Scientist: The target is the polymerase nucleotidyl transferase domain-containing protein from a Flavobacteriales bacterium.

Target sequence: MGSLADILAALRRERARLFDQYGLKSMAVFGSATRDDFRPESDVDIMVEFEPGADFDYFDLLLDLQKIVQREVDLVMRTAVKPHYMEFIQKDLKYV

Starting nanobody, numbered sequentially along the chain: EVQLVESGGGLVQAGGSLRLSCVASGITRRLNSMAWYRQPPGNERDWVATIIGSYTFYADSVKGRFTVSRDNAKNTLYLQMNSLEPEDTATYYCWDDYSEIWGQGTLVTVSS

Modelled complex:
């Protein structure tokens, strides 16, 4: 099971817990998972933004997400992405 | 703390290929967006390529010739450089936007 719909459903089932536990402001799937060339072995690209002052543990969130989606996750923090790249990435974001 | 170490540079003839590597260590699982820059002799550092998740972006001068990629299991960023030209001669640096850390650089010399 590796479709975008399945990935989003799994993440959405866990949304309330993830947002509360990690202090998330937003979470979205993007990249190859949103395109026709997505393969079962492909990493899932996930972009997150944190509430101000969140006690963030990147490694714990990464492992948690990998268990939920059953594959490698490429976890990107929105604040590390320069604005002009967001113009291109924003079109592909599928919010959880 | 994050450290970035580039390798793979060397002397190559025009038209040739090289693959550069950048190994990240320290807080290694905190990769966000990574980039390659280059500094030609006597000039400023110029942006070459950026990778964000599965997205890749390239400077016009290298499009179609260079490919950036990443192996998360090895915490390694790659730059495959094909169809090299003398104008590609530079010290190549990797950069991590999150930690704002540069590597030490690896020299690429392309002879005509």
């Amino acid at each position: 099971m590796g479709s975008l719909a399945d990935i989003l459903a799994a993440l959405r089932r866990e949304r309330a817990r993830l947002f509360d536990q990690y202090g998330l402001k937003s979470m979205a799937v993007f990249g190859s998972a949103t395109r026709d060339d997505f393969r079962p072995e492909s990493d899932v690209d996930i972009m997150v933004e944190f509430e101000p002052g969140a006690d963030f543990d990147y490694f714990d969130l990464l492992l948690d997400l990998q268990k939920i989606v059953q594959r490698e996750v490429d976890l990107v923090m929105r604040t590390a992405v320069k604005p002009h790249y967001m113009e291109f990435i924003q079109k592909d974001l599928k919010y959880v | 703390e994050v450290q970035l170490v580039e390798s793979g540079g060397g002397l190559v003839q025009a038209g040739g290929s090289l693959r550069l590597s950048c190994v990240a260590s320290g807080i290694t699982r905190r990769l966000n967006s990574m980039a390659w820059y280059r500094q030609p002799p006597g000039n400023e550092r110029d942006w070459v390529a950026t990778i964000i998740g599965s997205y890749t972006f390239y400077a016009d001068s290298v499009k179609g010739r260079f490919t950036v990629s990443r192996d998360n299991a090895k915490n390694t960023l790659y730059l495959q450089m094909n169809s090299l030209e003398p104008e590609d001669t530079a010290t190549y640096y990797c950069w991590d936007d999150y930690s704002e850390i540069w590597g030490q650089g690896t020299l690429v010399t392309v002879s005509s």

Colleague: All structures and effects on binding here are computed by a prediction model, not measured in a laboratory.

Scientist: What does R29H do in the binder's CDR1?

Colleague: It is predicted to strengthen binding and becomes the current lead. Arginine lay against target Y58 and F59, with a backbone hydrogen bond to Y58. Histidine keeps only the Y58 packing, so the benefit may come from its neighbors: binder R30 reaches target L62, and binder N32 gains contact with target D74 and a hydrogen bond to the L75 backbone. Binder N72 loses its bond to target D43.

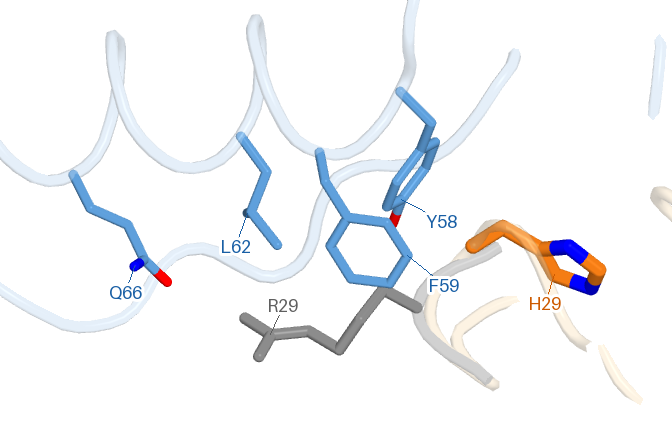
R29H, with the old side chain gray, the new one orange, and target Y58, F59, L62 and Q66 blue. In every panel, a dashed line is a polar contact in that particular model; the text follows the consensus of the predictions, so the two can differ.

Scientist: And G53R, in CDR2?

Colleague: The calculation strongly disfavors it. Glycine only grazes target D45, D74 and V76. Arginine might seem a natural partner for those aspartates, yet no reliable binding mode emerges, perhaps for lack of room.

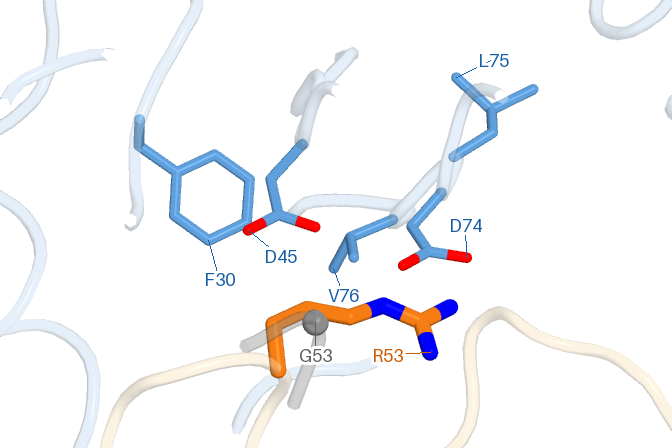
G53R beside target D45, D74 and V76.

Scientist: How does G53H fare?

Colleague: It is predicted to diminish binding sharply. Histidine is shorter than arginine but still puts a ring where glycine has a hydrogen, and the model cannot place the binder with confidence.

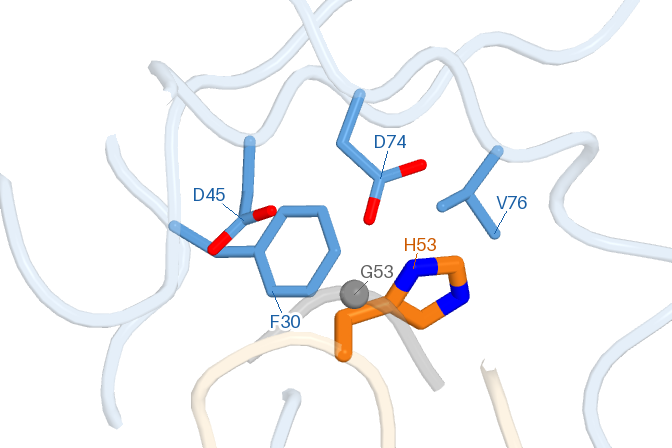
G53H with target F30, D45, D74 and V76.

Scientist: What about G53W?

Colleague: Tryptophan is predicted to be highly deleterious. It could in principle cover target V76, but no dependable complex forms. We keep glycine.

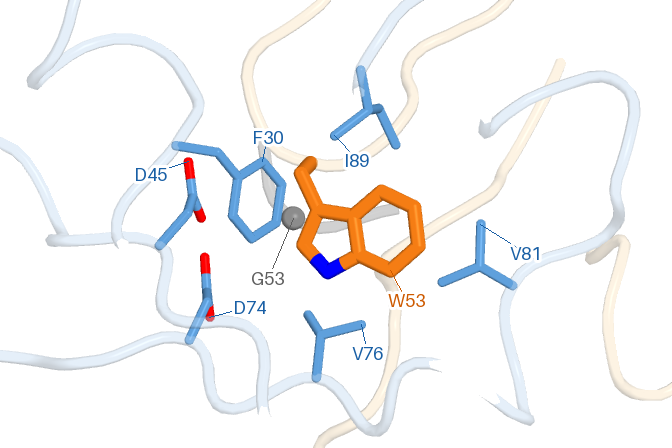
G53W among target F30, D45, D74 and V76.

Scientist: What happens with N32T in CDR1?

Colleague: This substitution is predicted to boost binding, and it joins H29 in the current lead. Threonine gives up asparagine's hydrogen bond to target Y58, retains the D74 contact and the bond to the L75 backbone, and adds packing against L75. Binder N72, in the framework, also gains a hydrogen bond to target D74. A compact, branched side chain probably sits more snugly along this target strand.

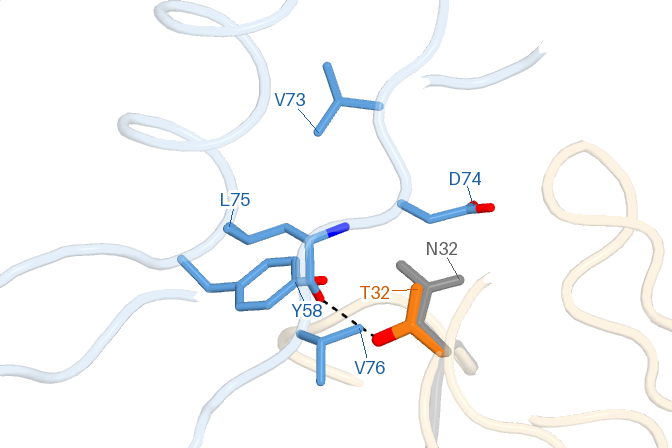
N32T near target Y58, D74 and L75.

Scientist: Does Y98V in CDR3 change anything?

Colleague: It is predicted to be neutral, so tyrosine stays. Both side chains rest on target M77, which suggests that a small hydrophobic group is enough for that contact.

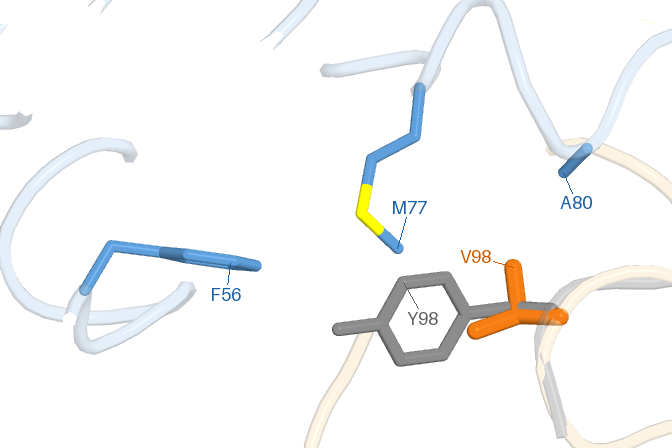
Y98V with target M77 and A80.

Scientist: How about R30Q in CDR1?

Colleague: The calculation favors it, making H29/Q30/T32 the current lead. Arginine packed against target Y58, F59 and L62. Glutamine lets go of F59 but adds hydrogen bonds to Y58 and to the backbone of V73 and L75. Its amide can both donate and accept, which plausibly suits an exposed strand edge. Binder Y98 now bonds to the target backbone at L75 and M77 and touches A80, while binder D97 loses contact with A80.

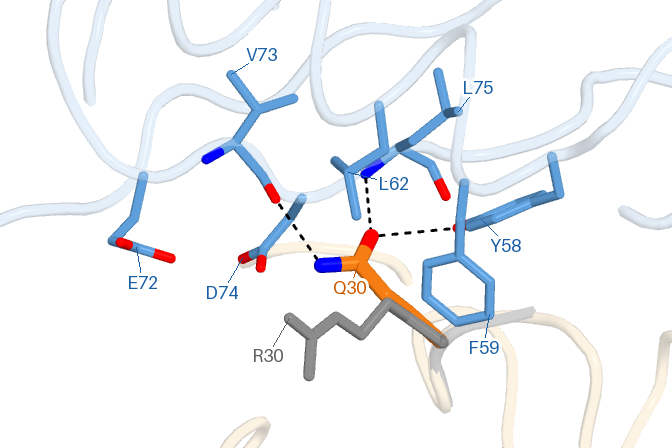
R30Q among target Y58, L62, V73 and L75.

Scientist: And S33G, in the same loop?

Colleague: It is predicted to weaken binding greatly. Serine only brushes target A80 and V81, glycine makes no consistent contact, and binder Y98 loses both bonds to the target backbone. So light a contact hardly explains the drop; glycine may make the loop too flexible.

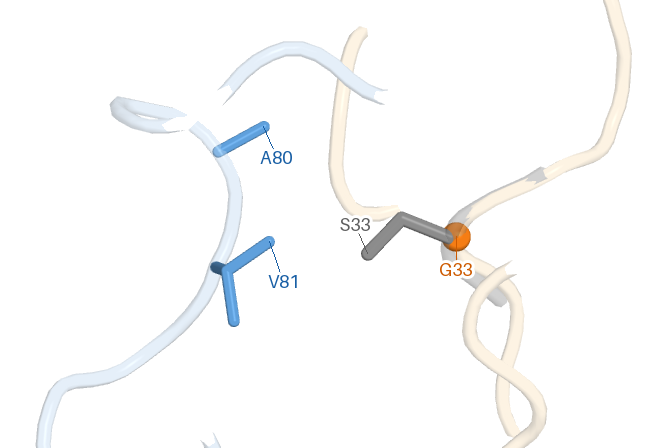
S33G next to target A80 and V81.

Scientist: What does Y98M do?

Colleague: Predicted binding is essentially unchanged, and tyrosine remains. Methionine cannot make tyrosine's hydrogen bonds to the target backbone, but it keeps the M77 and A80 packing and reaches Y58. Binder D97 also regains target A80. The added packing may offset the lost bonds.

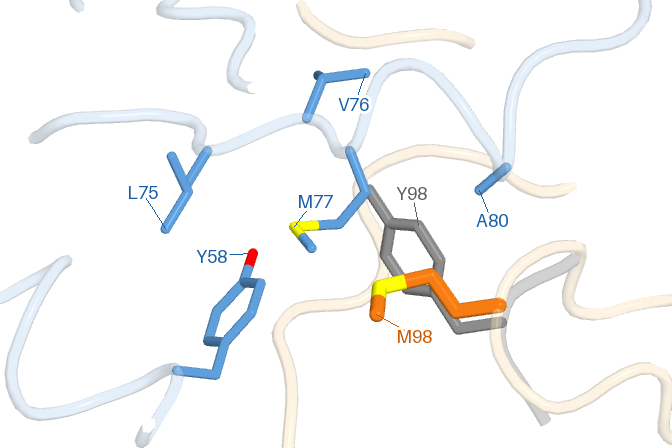
Y98M with target Y58, L75, M77 and A80.

Scientist: And the neighboring substitution, D97Y?

Colleague: It is predicted to be neutral, so we keep aspartate. A salt bridge to target K82 gives way to packing on A80 and K82 and a hydrogen bond to Y85. Binder S33 settles against target A80, while binder Y98 loses its bonds to the target backbone. Those bonds and the salt bridge appear replaceable.

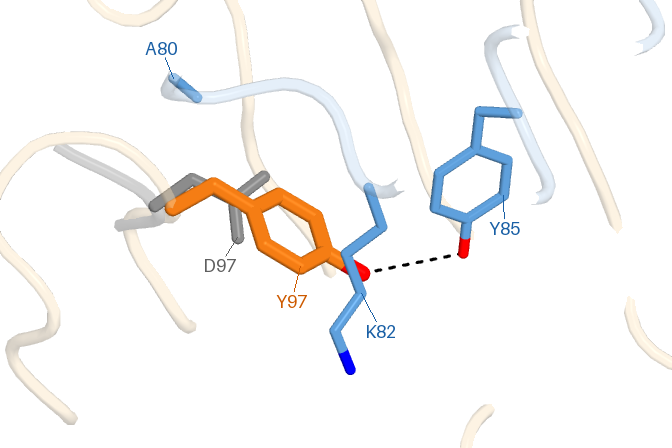
D97Y near target A80, K82 and Y85.

Scientist: What is the result for G53K?

Colleague: The calculation disfavors it heavily. Like arginine, lysine brings a positive charge toward target D45 and D74 and yields no credible pose. Complementary charge apparently cannot make up for the added bulk.

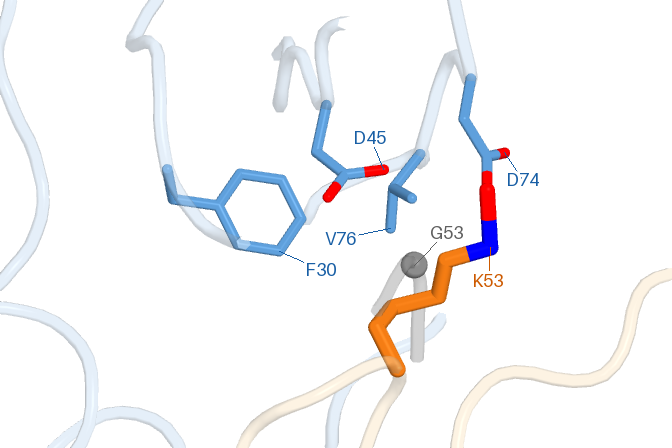
G53K beside target D45, D74 and V76.

Scientist: How does the Y98R design compare?

Colleague: It is predicted to diminish binding. Arginine still touches target M77 but loses A80 and the backbone bonds. Binder D97 loses its salt bridge to target K82, which bonds to binder Y37 instead. Since valine and methionine were tolerated, the likelier problem is a charge on this hydrophobic patch.

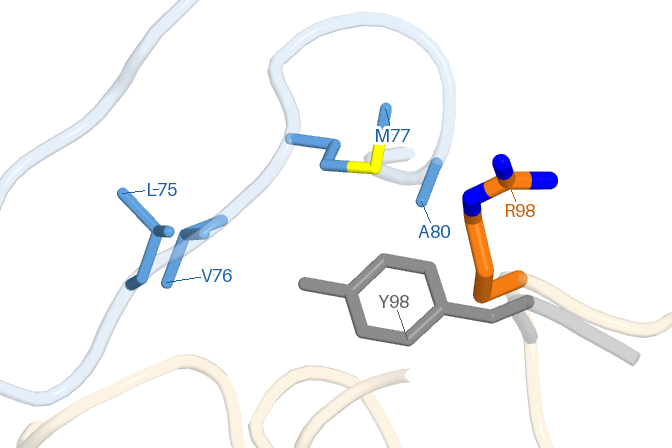
Y98R with target L75, M77 and A80.

Scientist: What about H29V?

Colleague: Valine is predicted to be strongly deleterious, although it packs on target Y58 as histidine does. Binder D97 trades its salt bridge to target K82 for contact with A80, and binder Y98 loses its bonds to the target backbone. Similar losses were tolerated with D97Y, so the contacts leave this result unexplained.

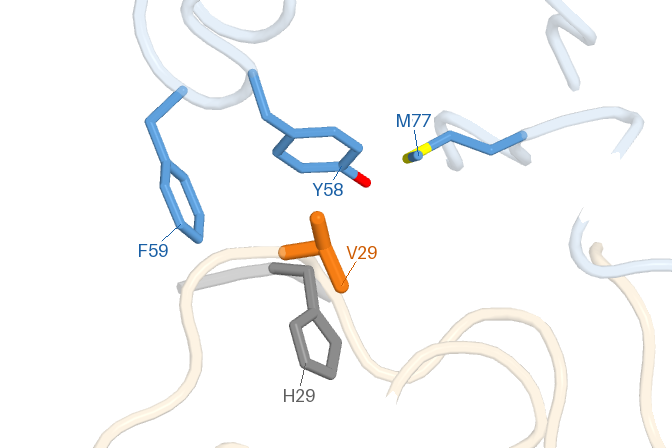
H29V near target Y58, F59 and M77.

Scientist: And T32H?

Colleague: It is predicted to weaken binding markedly. Histidine spreads over target Y58, L75, V76 and M77, but gives up threonine's D74 contact and its bond to the L75 backbone. Binder I52 comes off target V76, binder D97 loses its salt bridge, and binder Y98 loses its bond to target L75. The ring may be too large to let the surfaces close.

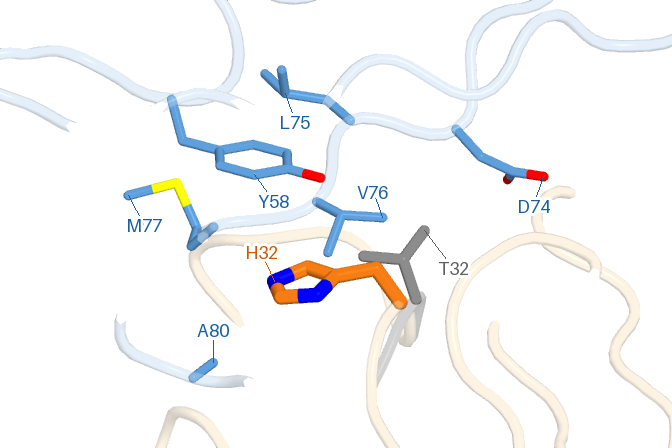
T32H among target Y58, D74, L75, V76 and M77.

Scientist: What does the model make of Q30F?

Colleague: It strongly disfavors the substitution. Glutamine's hydrogen bonds and its packing on target Y58 and L62 disappear, and phenylalanine finds no stable contact. Binder Y98 loses its bonds to the target backbone too. Despite the hydrophobic neighbors, this position seems to need a polar tip.

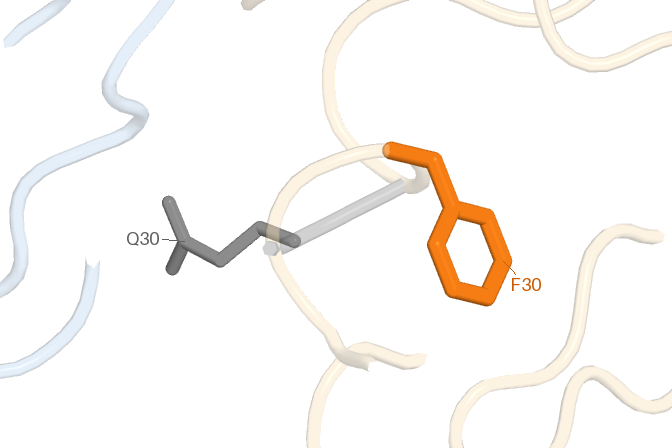
Q30F, with the old binder laid onto the new pose and no target residue close enough to draw.

Scientist: How does G53W behave in the current lead, with T32 and Q30 present?

Colleague: Again it is predicted to diminish binding severely. Glycine's light touch on target D45, D74 and V76 gives way to an uncertain pose, so the CDR1 substitutions do not appear to make room.

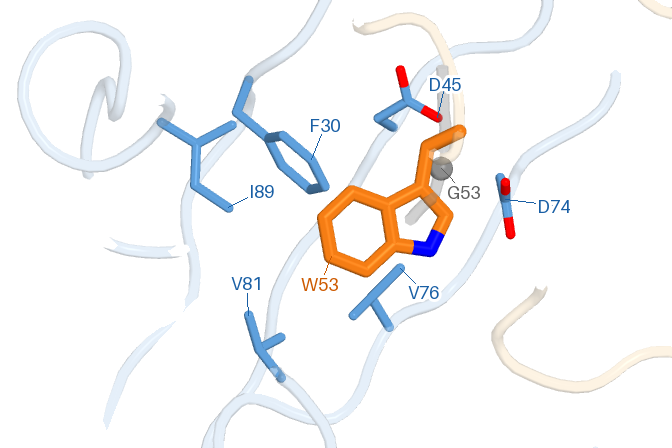
G53W in the current lead, with target F30, D45, D74 and V76.

Scientist: And I52W, next door?

Colleague: That is predicted to be very deleterious. Isoleucine nestles among target V76, V81, Y85 and I89, whereas tryptophan leaves the model without a trustworthy complex. It probably overfills that hydrophobic pocket.

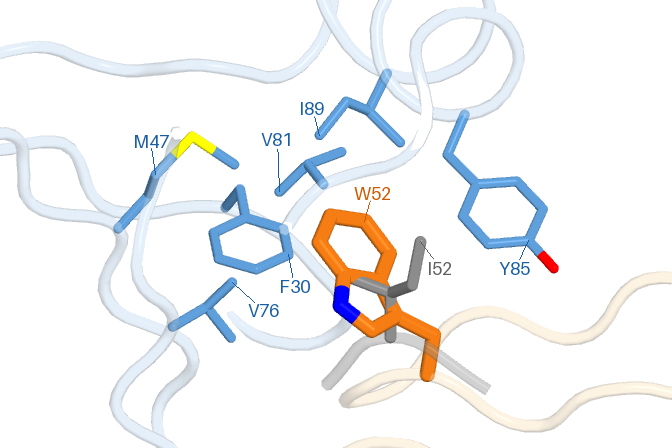
I52W among target V76, V81, Y85 and I89.

Scientist: What does T28I do in CDR1?

Colleague: It is predicted to be neutral, and threonine stays. Either residue merely skims target Y58 and F59, so extra hydrophobicity likely has little to act on.

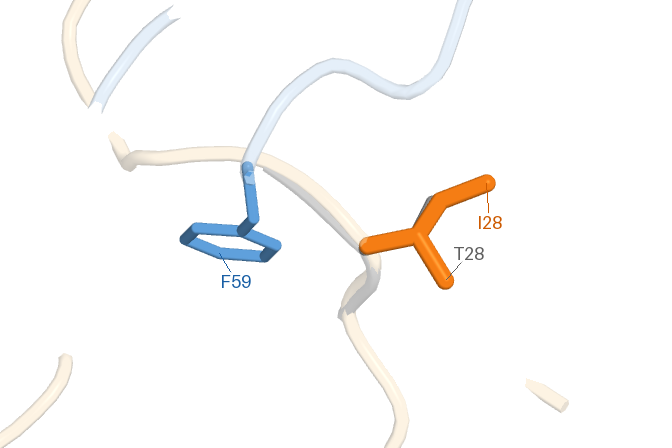
T28I near target F59.

Scientist: And G53Y?

Colleague: Tyrosine is predicted to weaken binding drastically, with no convincing pose against target D45, D74 and V76. Every replacement tried here behaves alike, suggesting a tight space or a backbone shape that needs glycine. Small side chains remain untested.

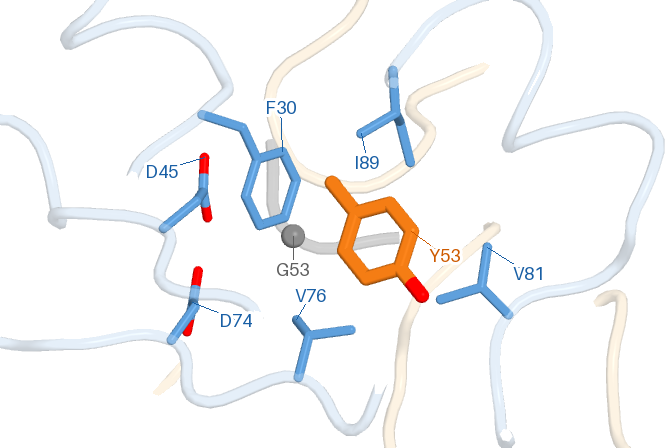
G53Y with target F30, D45, D74 and V76.

Scientist: Which design is best overall?

Colleague: R29H/R30Q/N32T, which is predicted to bind far more strongly than the starting nanobody and has a confidently modelled interface.

Its sequence is: EVQLVESGGGLVQAGGSLRLSCVASGITHQLTSMAWYRQPPGNERDWVATIIGSYTFYADSVKGRFTVSRDNAKNTLYLQMNSLEPEDTATYYCWDDYSEIWGQGTLVTVSS

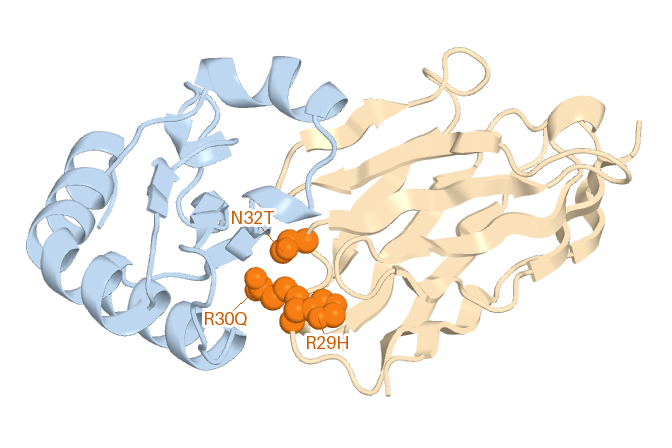
The final complex, with the target pale blue, the binder pale orange and the substituted side chains as orange spheres.

Scientist: So what does this target want from a binder?

Colleague: The predictions favor compact polar side chains in CDR1, with Q30 and T32 hydrogen bonding to the target backbone at V73 and L75, and H29 resting on target Y58. In CDR2, they favor glycine at 53 and a medium-sized hydrophobic residue, I52, in the pocket by target V76 and Y85.

Other modelled contacts were never varied, so their importance is inferred. Binder T50 and F57 meet target Y85, binder Y55 lies against target F30 and I89 and bonds to D92, and binder S54 bonds to target S32 and D45. Framework R70 and N72 both engage target D74.

CDR3 is more forgiving, accepting aspartate or tyrosine at 97 and uncharged, hydrophobic side chains at 98. The predictions argue against bulky residues at binder positions 32 and 53, tryptophan at 52, valine at 29, phenylalanine at 30, glycine at 33 and arginine at 98.